# Fitting a minibinder to a Single Cache domain

How do you hold on to a surface that is part oil and part salt? Our site, on a Single Cache domain-containing protein from Oxalobacteraceae, puts leucines, a valine and a tryptophan beside charged side chains and exposed loop backbone. A binder has to cover the greasy parts while giving the polar groups something in return for the water they lose.

Here is the target: MKRLMPWMLAMVLGSVTMLAGAQDYERGTADEAVALVKKAIAYYKQHGRDKVAAEVNLRTPLLREKDLYVFIMPLDEGPVIAHGGNAKLVGKRLYDLRDVDGVGFMQKFRDVANSKDGKGWVDYRWPNSLSGKIEPKSTYVERVGDLYFASGIYKPVR

And here is our 65-residue starting binder: DERRRLLRLVKALLRRAARRAADSDDDDERRDVRDAVRLIRALLRRGPPSSLRQAILMFQIFFGA

Computed backbone of the complex, before any changes:
Amino acid sequence: MKRLMPWMLAMVLGSVTMLAGAQDYERGTADEAVALVKKAIAYYKQHGRDKVAAEVNLRTPLLREKDLYVFIMPLDEGPVIAHGGNAKLVGKRLYDLRDVDGVGFMQKFRDVANSKDGKGWVDYRWPNSLSGKIEPKSTYVERVGDLYFASGIYKPVR
Amino acid sequence: DERRRLLRLVKALLRRAARRAADSDDDDERRDVRDAVRLIRALLRRGPPSSLRQAILMFQIFFGA
């Protein structure tokens, strides 16, 4: 009667699977997005524009955390310099775009970058690659010289 | 009537873009195209004339048409 404990093995396997899956799909927090942007800015100041853009565009672990990515824009209406979320946007002029609710999110990013503080948050809707849905996103923007750096979070689900 | 034809054309172009990306061995390419297609389809569902213009602009940006 060695009906060994197959359900105990199943429980152990299930637990391991849950831990691995949870780590890959965690949502970044607002503080983590700010920290990631400041990390990208520090890297920019130390290594220059071409190197920080390469780290972002190649999606290296240096400038990624959880579901967070960075993007880099010129202050003018110029093309995207770097985009860690979607490579098809690099080199494209996005200024006139609006989200699914009609929000001119690119214009709002530039307004924040040109504000007195040169930093702040913009709310809009964007695809979440983890959920496969268009979700509310809040993006932190910070100006450095003639560029701004940004990273956004998908608002938490209770 | 002409808006309806343009809607059908954009939807057909999106299906074509999605099929081409599905054949890619690049996981980032498949994800990037999938997200772009979802965004453009969501714009098309909103229904106002400005949403169609935004969908066309986004298609041109994402797919270089």

Every structure and binding outcome you'll meet is a computer prediction, not a measurement.

The binder's second helix runs past the target's Arg59, Asn86 and the stretch from Trp126 to Ile134. Its third helix lies along the target's Leu89, Leu94 and Leu97. A script chooses the mutations, always in the binder, and each design is built on and compared with the best so far, which I'll call the reference.

## Helix 3 and its surroundings

We begin with Asp28 to Glu, Arg46 to Lys and Ile61 to Val, a set I'd call a loser for predicted binding. All three keep their target partners: salt bridges to Arg59 and Asp101, and contact with Lys92, Leu94 and Leu97. Elsewhere, though, binder Asp32 loses its hydrogen bonds to the target's Asn86 and Ala87. Even conservative mutations may shift how a helix sits.

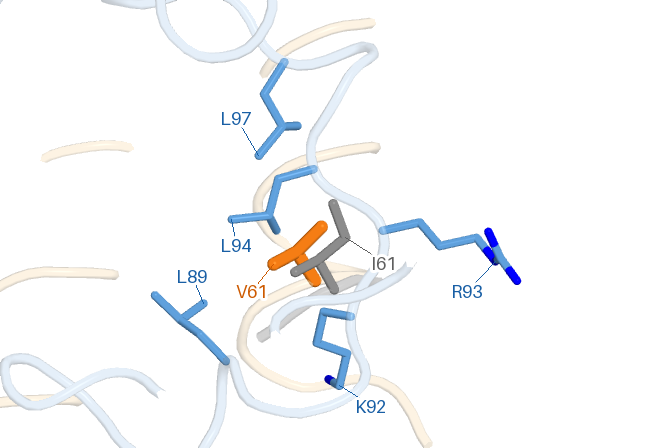
Ile61 to Val near the target's Lys92, Leu94 and Leu97, with the old side chain gray, the new one orange and target residues blue. These views use one predicted model apiece and draw its polar contacts as dashes; the text counts only contacts that most of the models share.

Leu7 to Arg is evaluated next, and the computed call on binding is strongly unfavorable. The model can no longer place the binder reliably. Leu7, in helix 1, has no lasting contact with the target, so the contacts don't explain this.

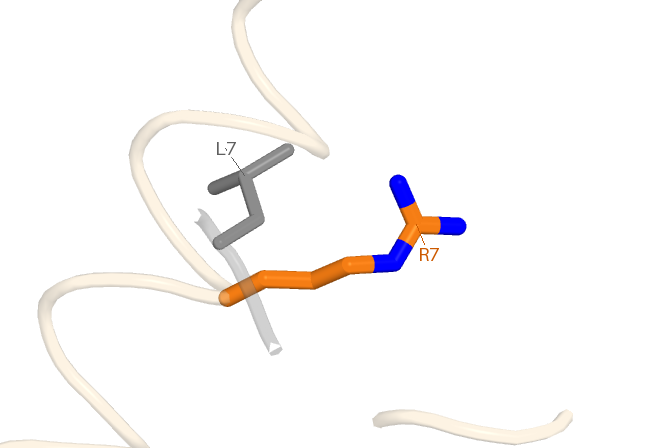
Leu7 to Arg, with no target residue close enough to be drawn.

The design with Asp28 to Ser, Gln54 to Asp and Phe62 to Trp is predicted to bind far worse, and its position on the target is uncertain. Serine cannot keep the salt bridge to target Arg59. Aspartate puts a negative charge where Gln54 hydrogen-bonds to the backbone of target Asp96 and Arg98, and tryptophan adds bulk by target Asn86 and Leu89. Any of these could be responsible.

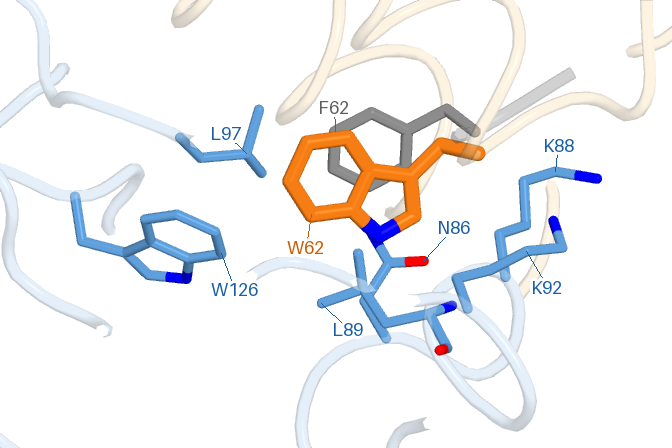
Phe62 to Trp, laid onto the reference pose, near the target's Asn86, Leu89 and Trp126.

When Phe62 to Met is modeled alone, the complex is greatly destabilized, with no dependable arrangement. Methionine is still hydrophobic, so I infer that the spot against the target's Asn86 and Leu89 is particular about shape, and suits the size and flat face of a phenyl ring.

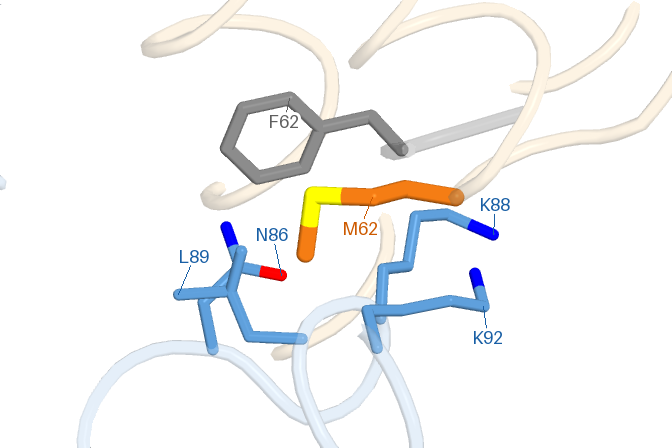
Phe62 to Met, laid onto the reference pose, beside the target's Asn86, Lys88 and Leu89.

I'd call Glu29 to Ile with Phe62 to Ile a loser for modeled binding. The binder settles in a different position. Residue 29 gives up its salt bridge to target Lys88 and merely grazes Gly132 and Lys133, while residue 62 leaves target Asn86 and Leu89 for Pro127 and Ile134.

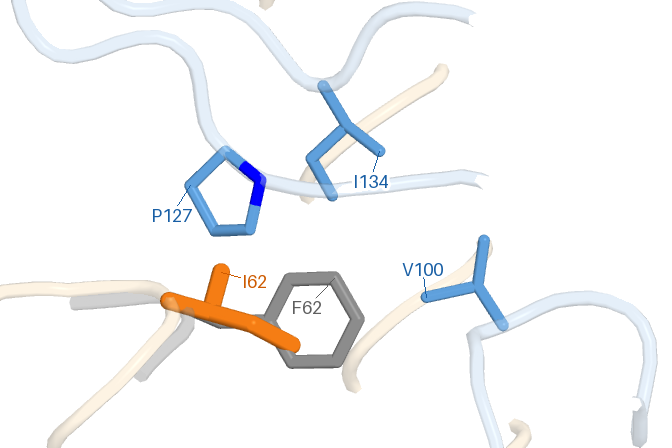
Phe62 to Ile, with the old binder laid onto the new pose, near the target's Val100, Pro127 and Ile134.

For Gln54 to Arg, Leu57 to Phe and Phe62 to Trp, the predicted verdict is heavily unfavorable. Again the binder moves. Phe57 finds a broad target patch including Val100, Phe105 and Trp126, while Arg54 and Trp62 reach Val12 and Leu4, near the target's N terminus. A residue can gain neighbors while the design as a whole loses.

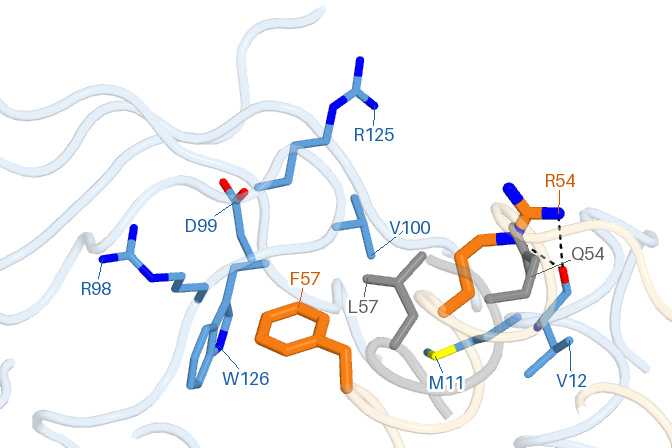
Leu57 to Phe and Gln54 to Arg, with the old binder laid onto the new pose, near the target's Val12, Val100 and Trp126.

The design carrying Leu39 to Gln, Gln54 to Val and Leu57 to Phe is expected to bind much worse, and yields no trustworthy complex. It puts a polar amide against the target's Trp126, Pro127 and Ile134, removes the hydrogen-bonding side chain at 54, and enlarges the residue beside target Leu97. We can't separate those effects, and our starting binder remains the reference.

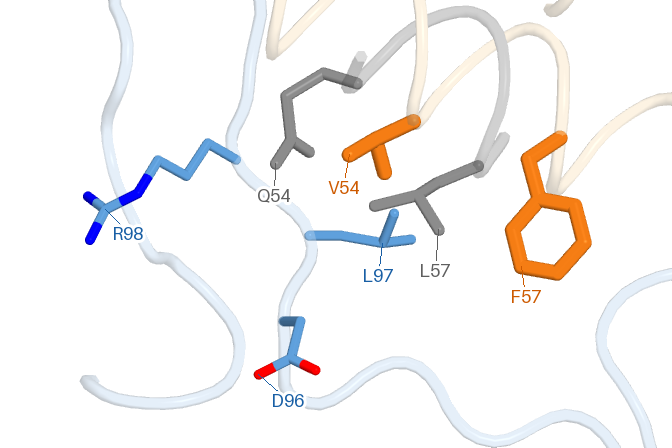
Leu57 to Phe and Gln54 to Val, laid onto the reference pose, near the target's Asp96, Leu97 and Arg98.

## Helix 2 and the turn at the target's Ser129

When Arg38 to Tyr is modeled, the complex is stabilized. Like the arginine, tyrosine touches target Gly132 and hydrogen-bonds to its backbone, but it also lies against Ser129. A stiff, uncharged ring may cover this turn better, even though binder Arg31, Arg34 and Asp35 each lose a contact nearby. This design becomes the reference.

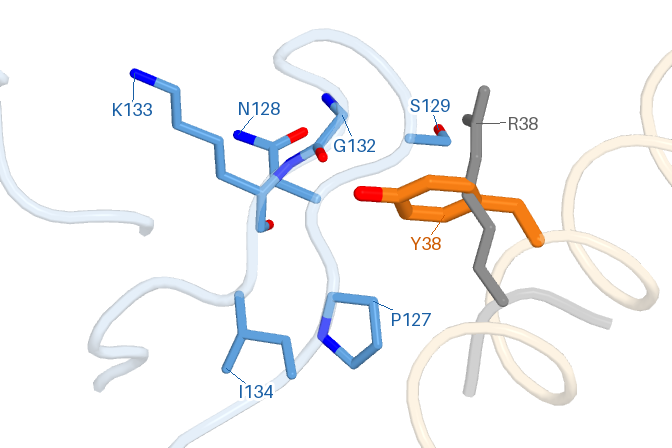
Arg38 to Tyr beside the target's Pro127, Ser129 and Gly132.

I'd call Asp32 to Lys with Ala42 to Arg a heavy loser for predicted binding. No reliable placement emerges. Asp32 pairs with target Arg59 and hydrogen-bonds to Asn86 and Ala87, so lysine would turn attraction to that arginine into repulsion. Arg42, meanwhile, brings a long, charged side chain to where alanine meets target Pro127 and Ile134.

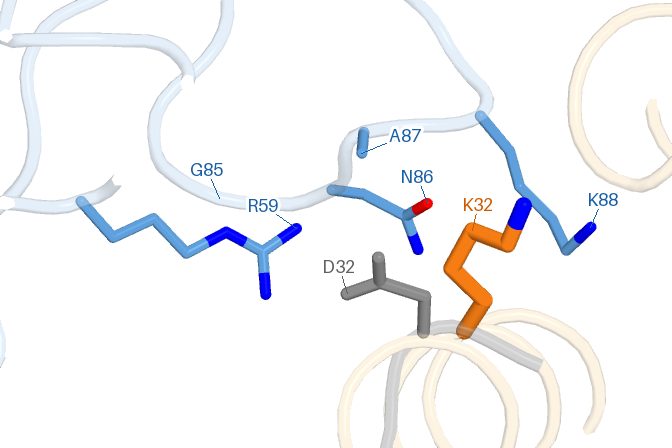
Asp32 to Lys, laid onto the reference pose, near the target's Arg59, Asn86 and Ala87.

Asp35 to Gln is assessed on its own, and the computed call is sharply unfavorable, with the binder's position unresolved. Asp35 hydrogen-bonds to target Ser129. Glutamine is longer and neutral, but could make such a bond too, so the contacts offer no clear reason.

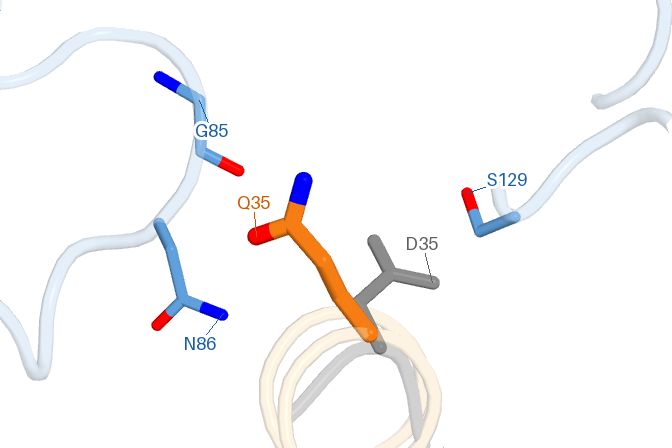
Asp35 to Gln, laid onto the reference pose, near the target's Gly85, Asn86 and Ser129.

The design with Tyr38 to Gln and Ile61 to Tyr is predicted to bind far worse, and the model cannot settle on a complex. One mutation takes the ring off target Ser129 and Gly132. The other may crowd target Lys92, Leu94 and Leu97, where isoleucine sits.

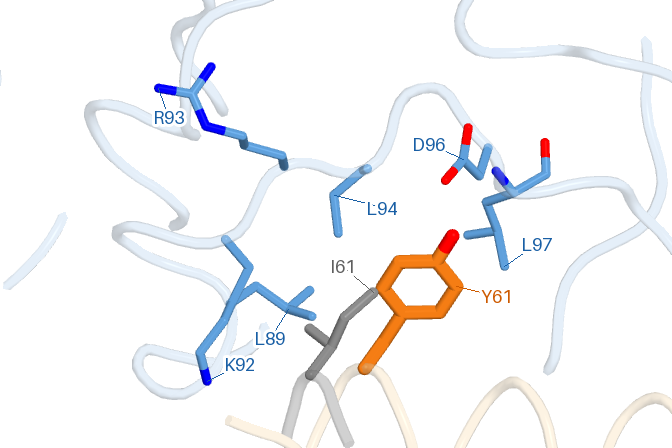
Ile61 to Tyr among the target's Lys92, Leu94 and Leu97.

## Around the target's Leu97 and Trp126

When Ala18 to Ile and Met58 to Tyr are modeled together, the complex is stabilized. Tyr58 keeps methionine's contacts with target Leu97 and Trp126, and adds contact with Arg98 and a hydrogen bond to its backbone. A ring tipped with a hydroxyl plausibly suits this mixed surface. The helix 2 contacts lost earlier also return. Residue 18 stays clear of the target but could act through the fold, so neither mutation gets sole credit. Both enter the reference.

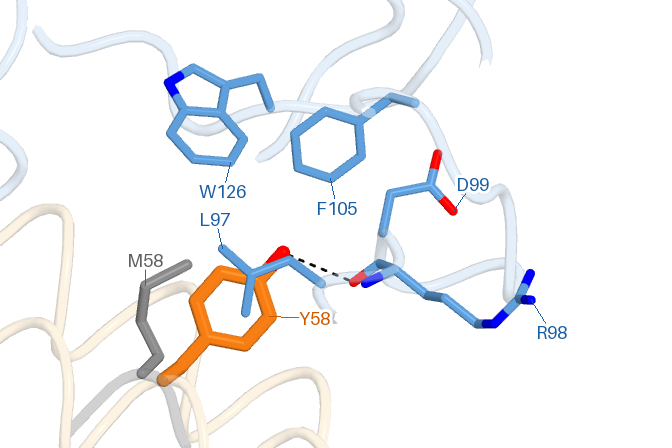
Met58 to Tyr beside the target's Leu97, Arg98 and Trp126.

I'd call Ala42 to Asp with Phe62 to Ser a major loser for expected binding, with no convincing complex. Ala42 now just brushes target Val100 and Ile134, unwelcoming company for a carboxylate, and serine leaves little to cover target Asn86 and Leu89.

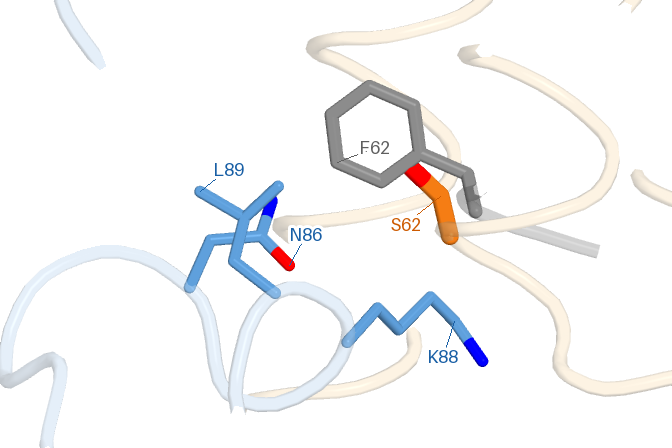
Phe62 to Ser, laid onto the reference pose, near the target's Asn86, Lys88 and Leu89.

Now Asp35 to Leu is evaluated, and the prediction for binding is strongly unfavorable. Leucine touches the target's Pro127, Asn128, Ser129 and Gly132, but cannot keep the hydrogen bond to Ser129. Binder Asp32 also loses its bonds to target Asn86 and Ala87. I infer that greasy contact is a poor substitute for polar bonding here.

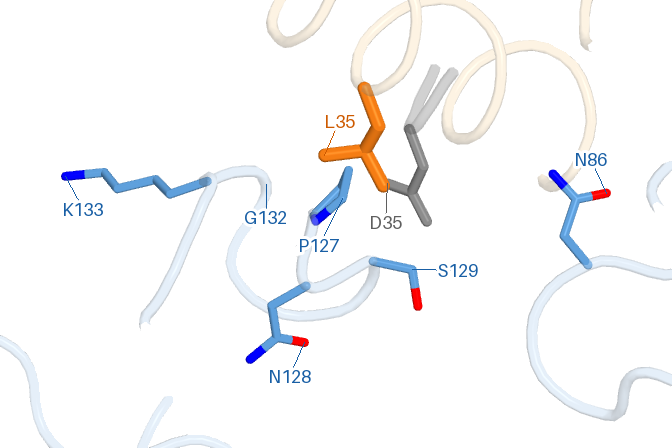
Asp35 to Leu near the target's Pro127, Asn128, Ser129 and Gly132.

The design combining Asp35 to Glu, Gln54 to Ala and Ile61 to Phe is predicted to bind much worse, and cannot be placed with confidence. It lengthens the acid facing target Ser129, removes the amide that bonds to target Asp96 and Arg98, and adds bulk near target Leu94. The blame stays undivided.

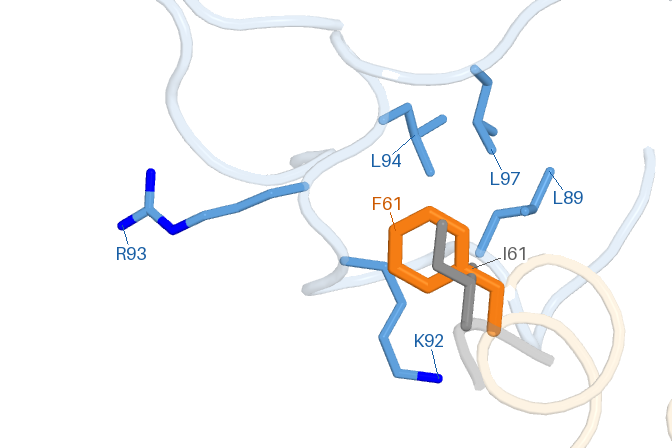
Ile61 to Phe, laid onto the reference pose, among the target's Lys92, Leu94 and Leu97.

When Leu39 to Phe, Leu43 to Tyr and Phe62 to Arg are modeled, the complex is severely destabilized and its geometry uncertain. Two rings may be too much where leucines meet target Trp126, Pro127 and Val100, and arginine brings positive charge close to target Lys88.

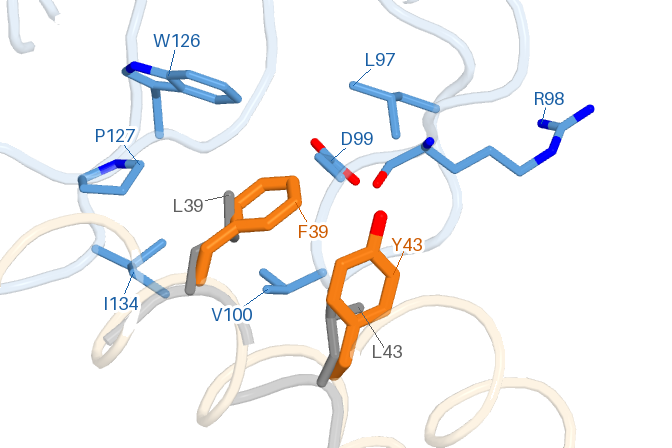
Leu39 to Phe and Leu43 to Tyr, laid onto the reference pose, near the target's Val100, Trp126 and Pro127.

## Along helix 2, from the target's Asn86 to Val100

I'd call Leu7 to Arg, Asp35 to Gln and Leu44 to Tyr, taken together, a winner for predicted binding. Gln35 keeps the hydrogen bond to target Ser129 and adds bonds to Asn86 and the Pro127 backbone, linking two parts of the site. Binder Tyr38 gains contact with target Pro127, though a few contacts elsewhere lapse. Residues 7 and 44 have no persistent partner on the target.

Remember that Arg7 and Gln35 each fared very badly alone, on earlier references. Tyr44, the combination, or the mutations adopted since could make the difference, and we can't tell which. All three go into the reference.

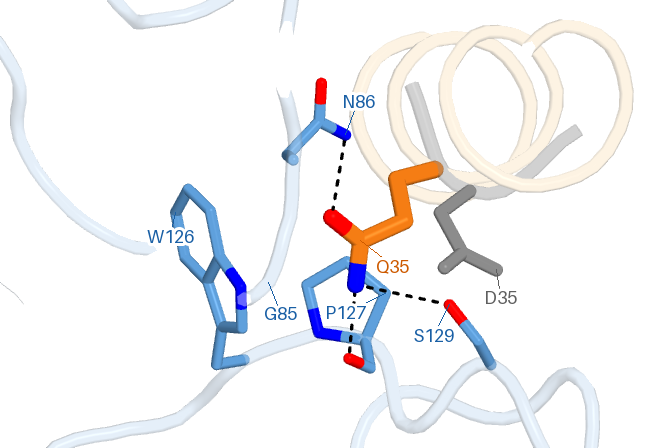
Asp35 to Gln between the target's Asn86, Pro127 and Ser129.

For Leu39 to Ile with Gln54 to Asn, the computed call is very unfavorable. Ile39 keeps target Trp126 and Pro127 but loses Ile134. The shorter Asn54 holds target Arg98 but loses Asp96 and Leu97. Binder Asp32 and Gln35 also give up their hydrogen bonds to target Asn86. Reach and branching seem to matter even when the chemistry is conserved.

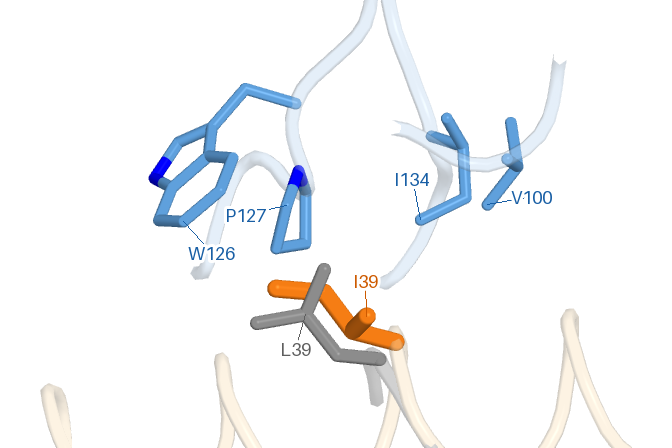
Leu39 to Ile near the target's Trp126, Pro127 and Ile134.

The Leu43 to Ala design is expected to bind far worse, with no reliable placement. Leu43 rests against target Val100, and a methyl group probably cannot span that gap. The reference stands.

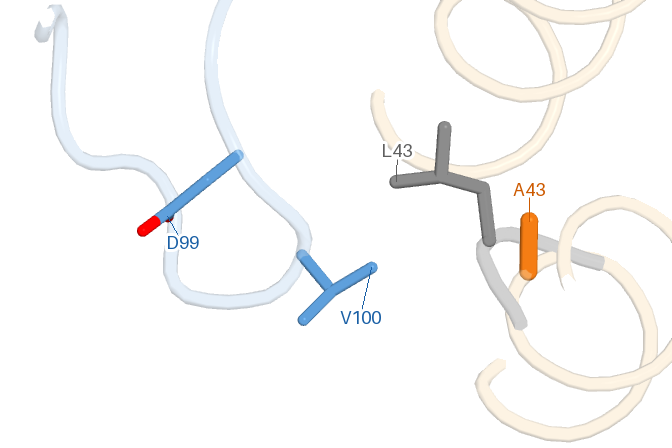
Leu43 to Ala, laid onto the reference pose, near the target's Asp99 and Val100.

## What this target wants

The best design carries Arg7, Ile18, Gln35, Tyr38, Tyr44 and Tyr58. Its interface is modeled with confidence, and it is predicted to bind far better than our starting binder.

Here is its sequence: DERRRLRRLVKALLRRAIRRAADSDDDDERRDVRQAVYLIRALYRRGPPSSLRQAILYFQIFFGA

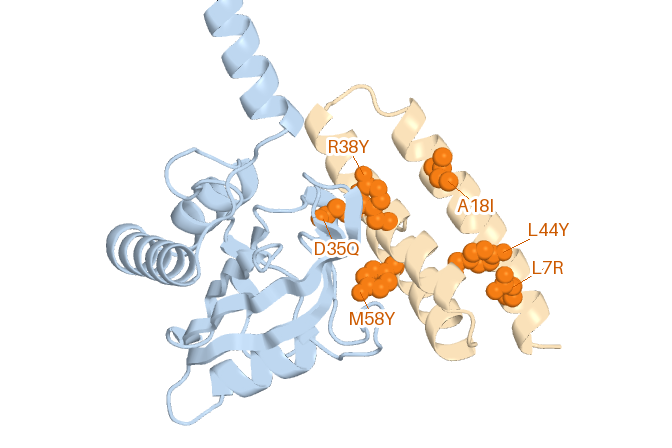
The final complex, with the target pale blue, the binder pale orange and side chains that differ from the start shown as orange spheres.

The predictions favor a hydrophobic center of closely matched shapes. On the binder, that means Leu39 against target Trp126, Pro127 and Ile134, Leu43 against Val100, Leu57 and Ile61 by Leu97, and Phe62 over Asn86 and Leu89. The single mutations at 43 and 62 give the most direct evidence.

Where the target exposes backbone, the predictions favor side chains that can both cover it and hydrogen-bond. The binder's Tyr38 lies over target Pro127 and Gly132, though its hydrogen bond is absent from the final model. Tyr58 and Gln54 address the target loop around Arg98. Gln35 links target Asn86 to Ser129, but is favored only in the company of other mutations.

Around the rim, the favored designs keep complementary charges: binder Asp28 and Asp32 for target Arg59, Glu29 for Lys88, and Arg46 for Asp101.

What should you avoid? The predictions go against shrinking Leu43, replacing Phe62 and putting leucine at 35. Less directly, since these come in groups, they also go against reversing the charge at 32, charging 42, and replacing Leu39, Gln54 or Ile61, even with close relatives.